# Single changes in a nanobody designed against ammonia monooxygenase

The target is bacterial ammonia monooxygenase: MSASGILRRAEGGRVLFWCPGCDGAHAVNVGPGGWSFNGDFERPTFLPSVLVRYDGSDAGKDGAPPAVCHSFVTDGEIRYLNDCTHALAGQTVPLKDFDAD

The starting nanobody, numbered sequentially along its chain, is: EVQLVESGGGLVQPGGSLTLSCAASGFKSDRYVMAWYRQAPGKKRELVAGISSGGRTEYDDSVKGRFTISRDNAKNSVYLQMNSLRAEDTAVYYCARAYLTSLGIIADVWGQGTLVTVSS

Backbone model:
């Protein structure tokens, strides 16, 4: 029985979650040299924080990702730090299914 | 259930053309990066072309100018037009559902593959 669609697995020890702030997926490498993962596909925790930068001149425009997304994923929630350049900066929201909606 | 079904592979002479098709079901493909990969015998599977949700395309250098990826969101389908085919293009071609991430394009769903053989 597979877990919910909150996380997706990919080859090479990669785990993906949906980021509503970026309107796109983020990936972490789980295991030695990468992120720790509590193994809970329903209420994941990853450590350390997830920092994603996009330095294109179109950052935040026309479907391009925001320039900075910086978050903690803890117990099934994504907590955005204040340096995020998107509308959810400073907010905490539950992780949602990739295909919800 | 999520499925990707490739078609259009076959035997073709050098310099020839083929169009590969990928029909997606169980998800809306327009929300994802859709990509074509290929794997030649004894080689690692490699990205050939990708198309983002916004329509931006990316190609491996070895196929630029010869291959074109496109999508038809109404048919939930992705295509690879392959022109000026060469012997080194011989491989099994896979359609994939993928994501653009800070780690690059990462696929999570694969089709069964369709064989392209370029031989005189």

All structures and binding outcomes described here are computed predictions, not measurements.

## Y99F

Y99F removes the hydroxyl from a CDR3 tyrosine that hydrogen-bonds to target R8 and rests against target L16, A25 and F98. Predicted binding after this change is reduced. The mutant cannot be placed reliably on the target, which suggests that the bond to R8 helps hold the starting arrangement. The tyrosine stays.

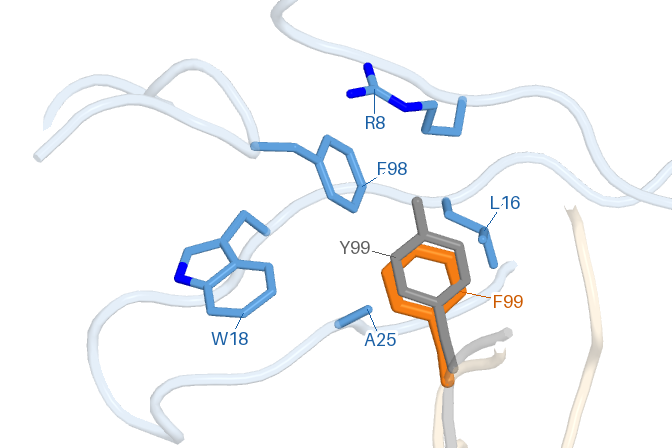
Y99F beside target R8, L16, W18, A25 and F98, with the old side chain gray, the new one orange and target residues blue. These views use one predicted model apiece and draw its polar contacts as dashes; the text counts only contacts that most of the models share.

## I105S

I105S puts a small polar residue in place of a CDR3 isoleucine that has no lasting contact with the target. The change appears highly unfavorable to modelled binding, and no dependable binding arrangement emerges. The contacts do not explain this, although isoleucine may support the shape of the loop. It is retained.

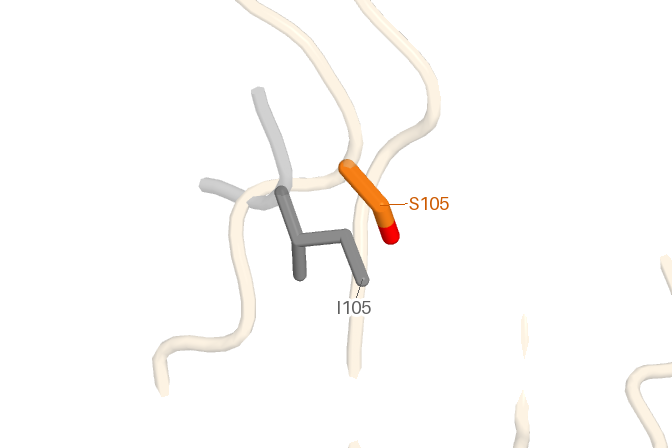
I105S, with no target residue near enough to draw.

## M34V

M34V shortens a CDR1 side chain that also makes no consistent target contact. Relative to the starting design, it strengthens the predicted association. Valine stays out of the interface too, but binder R31 now meets target W18 and binder S102 meets target Y54, while binder T101 and L103 leave target A27. The benefit is probably indirect, through the seating of the loops. V34 is carried forward.

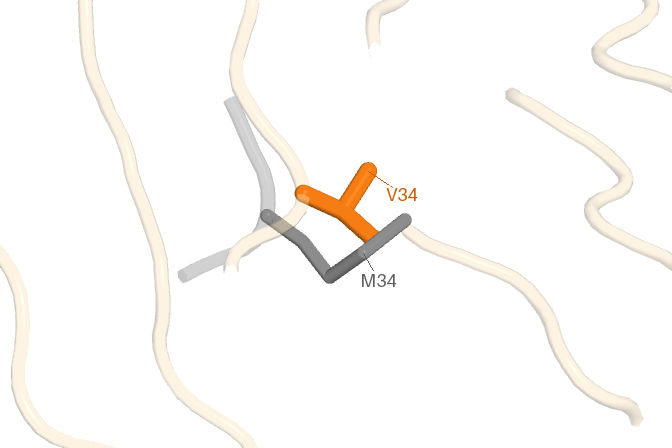
M34V, with no target residue in drawing range.

## D108Y

D108Y replaces a CDR3 aspartate lying against target A10 with a large, neutral aromatic residue. The computed verdict is a severely impaired binder. The mutant finds no convincing position on the target, so either the added bulk or the lost charge could be responsible. The change is dropped.

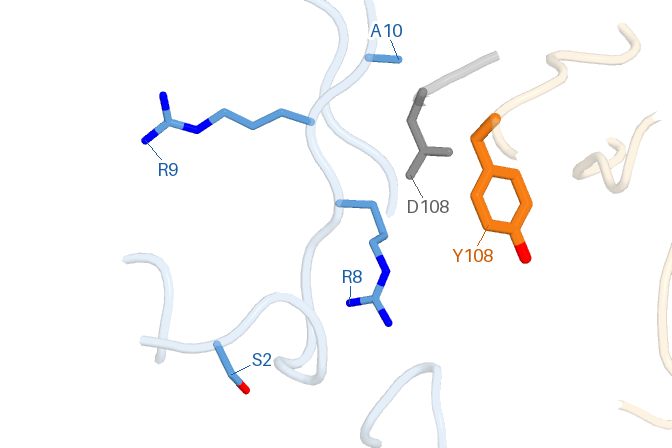
D108Y beside target S2, R8, R9 and A10.

## V109Y

V109Y enlarges the next CDR3 residue, which only grazes target S2. Predicted binding is essentially unchanged. The tyrosine finds no regular partner, suggesting that this position lies outside the working interface. The design keeps its valine.

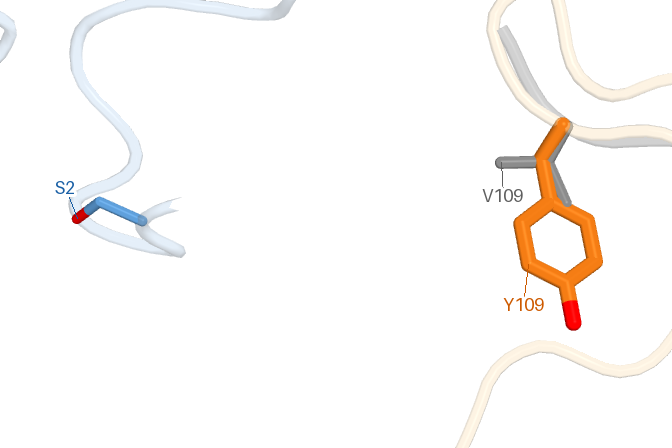
V109Y near target S2.

## D108E

D108E keeps the charge of the aspartate next to target A10 but adds a methylene group. Placed in the best design so far, it seems unfavorable to computed binding.

The glutamate forms a salt bridge with target R8. Binder L100 also gains a backbone hydrogen bond with target A25, binder L103 returns to target A27, and binder S102 moves from target Y54 to V52. However, binder Y99 no longer lies against target R8, and the backbone bond between binder A107 and target E11 disappears. The longer side chain may cost more in rearrangement than its salt bridge repays, and aspartate stays.

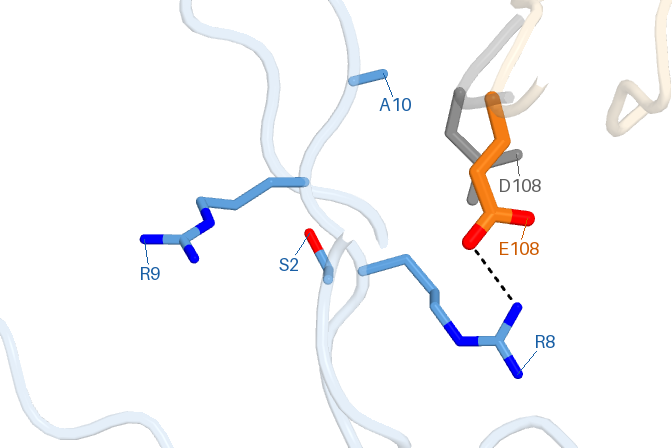
D108E beside target S2, R8, R9 and A10.

## S29R

S29R gives CDR1 a long, positively charged side chain where serine has no stable target contact. Relative to the best design so far, it strengthens the modelled association.

The arginine lies against target W18 and A100 and hydrogen-bonds to the backbone of target D97 and F98. The nanobody shifts, so that its R97 forms a salt bridge with target D99, its Y99 reaches target W18 and its T101 regains target A27. Hydrogen bonds are lost from binder R31 to the backbone of target F98 and A100, and from binder Y32 to target R8. Arginine probably suits this site because it combines reach, a flat packing surface and donors for backbone carbonyls. R29 joins V34.

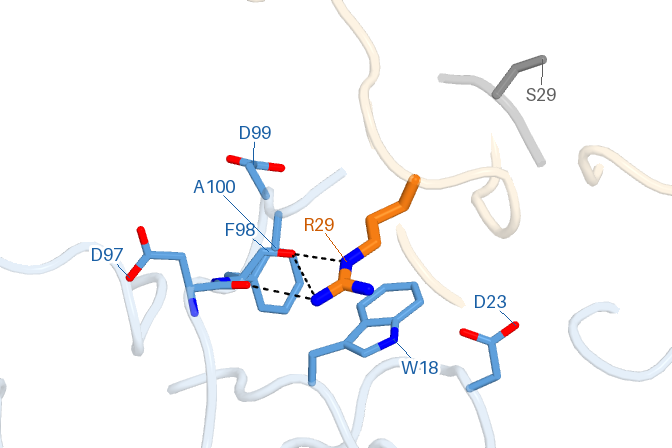
S29R, with the old binder laid onto the new pose, among target W18, D23 and D97 to A100.

## Y99F revisited

Y99F now enters the M34V/S29R design, where the tyrosine touches target W18, A25 and F98 but has no hydrogen bond to target R8. The prediction is an improved binder.

Phenylalanine keeps the same partners, and binder D108 settles against target R8. With its bond gone, the hydroxyl is plausibly a burden in these nonpolar surroundings, which would explain why the same change has opposite effects in the two designs. F99 is adopted.

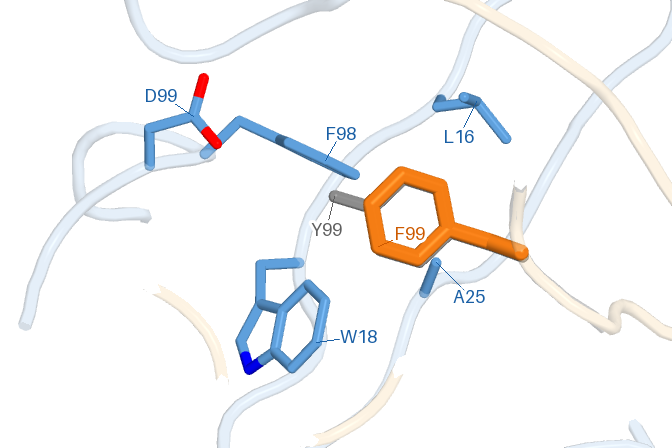
Y99F among target L16, W18, A25, F98 and D99.

## F99M

F99M exchanges the ring that contacts target W18, A25 and F98 for a flexible hydrophobic chain. Expected binding falls sharply.

Methionine touches target L16 and F98 but misses W18 and A25, and the nanobody moves. Binder Y32 gains a hydrogen bond to target D99, but binder R29 loses its bond to target D97 and its packing against A100. The salt bridge from framework R45 to target E11 also breaks. The site seems to need a flat aromatic ring as well as hydrophobicity, and F99 remains.

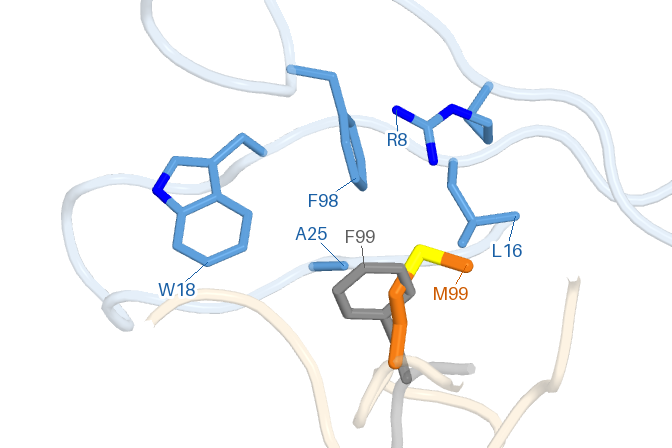
F99M among target R8, L16, W18, A25 and F98.

## R29S

R29S restores the original serine, removing an arginine that contacts target W18 and A100 and bonds to the backbone of target D97, F98 and A100. The reversion looks very damaging to predicted binding. No reliable complex is obtained, supporting the view that arginine anchors this arrangement even with binder F99 present. R29 is kept.

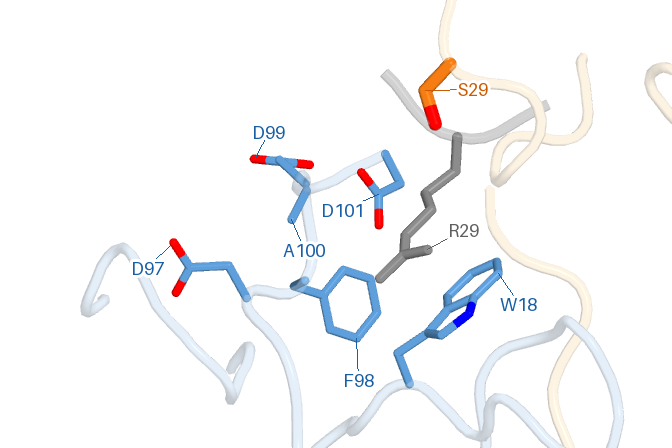
R29S beside target W18 and D97 to D101.

## D108E revisited

D108E now lengthens an aspartate that already forms a salt bridge with target R8 and sits against target R8 and L16. Compared with the best design so far, the computed association weakens.

Glutamate preserves both interactions with R8 but loses L16. Elsewhere, binder R29 gains contact with target D99, and binder R31 bonds to the backbone of target D23. Since glutamate fares worse in both designs, the shorter acid probably fits the space better, and it stays.

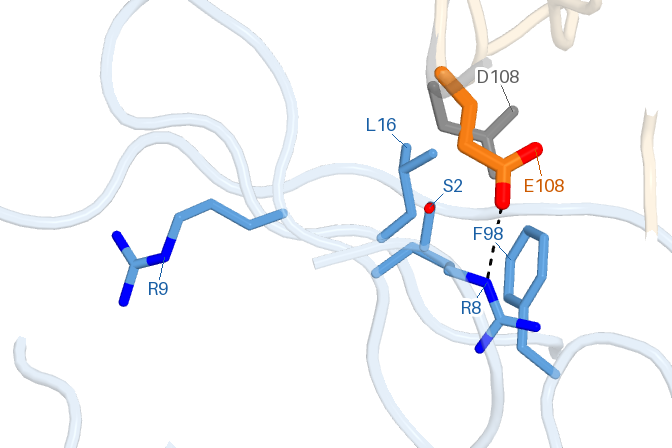
D108E beside target S2, R8, R9, L16 and F98.

## A107L

A107L adds bulk to a CDR3 alanine that just brushes target A10. The modelled verdict is a much poorer binder.

Leucine makes no lasting target contact. The salt bridge between binder R45 and target E11 is lost, and binder T101 leaves target A25, although binder K28 reaches target D101. The larger side chain may disturb how CDR3 sits against the framework. Alanine is retained.

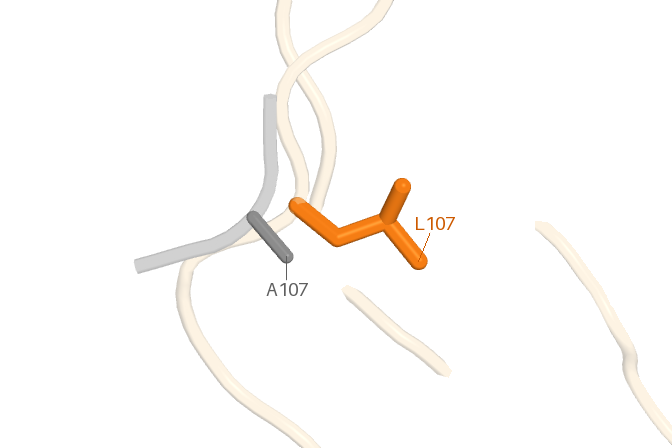
A107L, with no target residue close enough to show.

## R29F

R29F substitutes an aromatic ring for the arginine that engages target W18 and the backbone of target D97, F98 and A100. Predicted binding is greatly reduced.

The ring finds no stable partner and the nanobody shifts, separating binder F99 from target W18 and binder R97 from target D99. New salt bridges from binder K28 and R31 to target D101 do not compensate. Taken with the serine result, this suggests that size cannot replace the hydrogen bonding and charge of arginine, which stays.

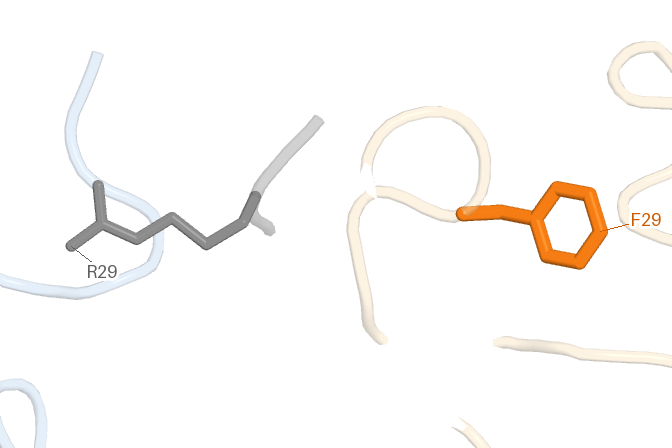
R29F, with the old binder laid onto the new pose and no target residue near enough to draw.

## L103T

L103T places a shorter, more polar residue where a CDR3 leucine covers target A27 and V28. It appears unfavorable to modelled binding. Threonine holds neither contact, and binder D108 loses its packing against target R8. Leucine's nonpolar reach is probably needed to meet this target strand, and the change is discarded.

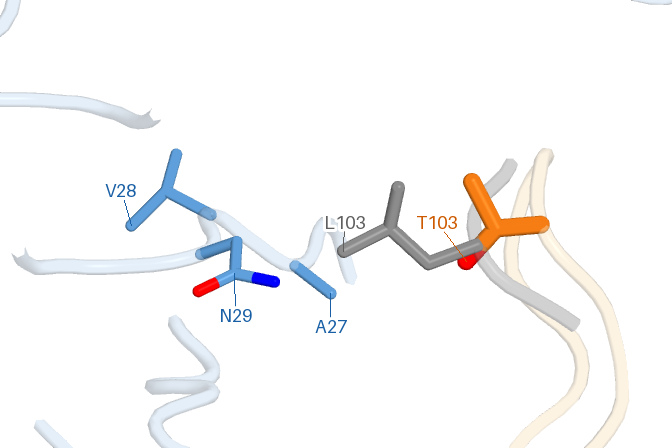
L103T beside target A27, V28 and N29.

## L100F

L100F enlarges a CDR3 leucine in marginal contact with target A25 and D58. The predicted association is about the same as that of the best design so far. Both the new ring and binder R56 meet target K61, but these contacts seem to add little, perhaps because lysine is so flexible. Leucine stays.

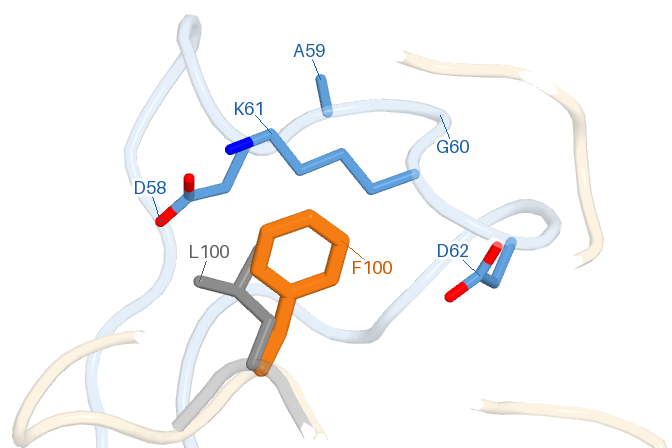
L100F beside target D58 to D62.

## G54N

G54N adds a polar side chain to a CDR2 glycine with no persistent target contact. The computed verdict is an equivalent binder. Asparagine also fails to engage the target, which probably explains its lack of effect, and it is not carried forward.

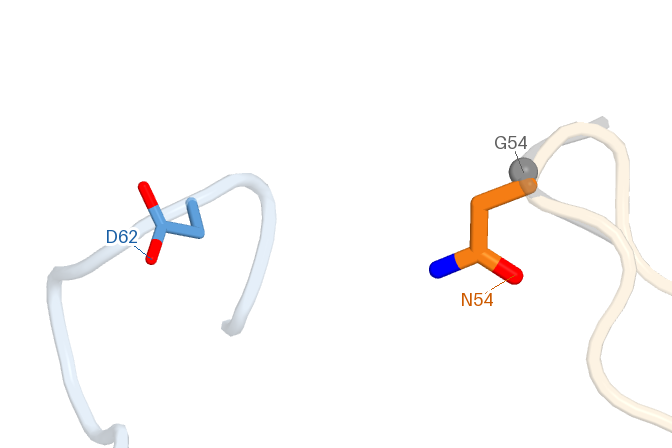
G54N near target D62.

## The resulting design and the target's preferences

The best design overall, predicted to bind far better than the start through a confidently modelled interface, is M34V/S29R/Y99F: EVQLVESGGGLVQPGGSLTLSCAASGFKRDRYVVAWYRQAPGKKRELVAGISSGGRTEYDDSVKGRFTISRDNAKNSVYLQMNSLRAEDTAVYYCARAFLTSLGIIADVWGQGTLVTVSS

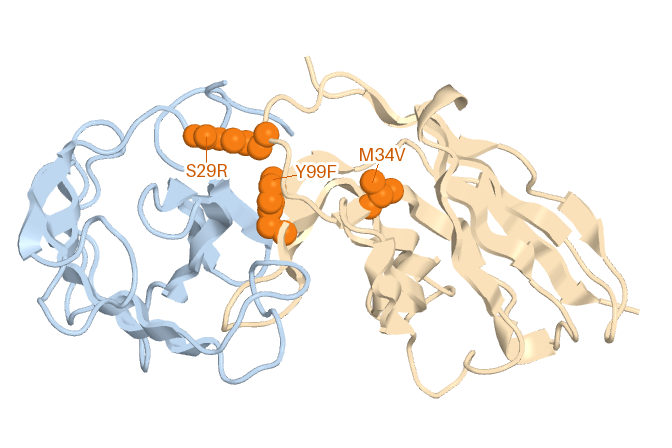
The final complex, with the target pale blue, the binder pale orange and the side chains changed by M34V/S29R/Y99F as orange spheres.

The predictions favor a binder with two anchors around target W18 and F98. One is arginine at position 29, bonding to the backbone of the target's C-terminal stretch. The other is an aromatic ring at 99, preferably phenylalanine when no hydrogen bond to target R8 is made. Around them, the models favor leucine at 103 against target A27 and V28, and a short acid at 108 beside target R8 and L16. The final interface also includes salt bridges from binder R45 and R97 to target E11 and D99, respectively.

Binder residues with little direct contact matter too, with valine favored at 34, isoleucine at 105 and alanine at 107. The predictions argue against serine or phenylalanine at 29, methionine at 99, small polar residues at 103 or 105, and extra bulk at 107 or 108. The larger side chains tried at 54, 100 and 109 are tolerated but bring no predicted gain.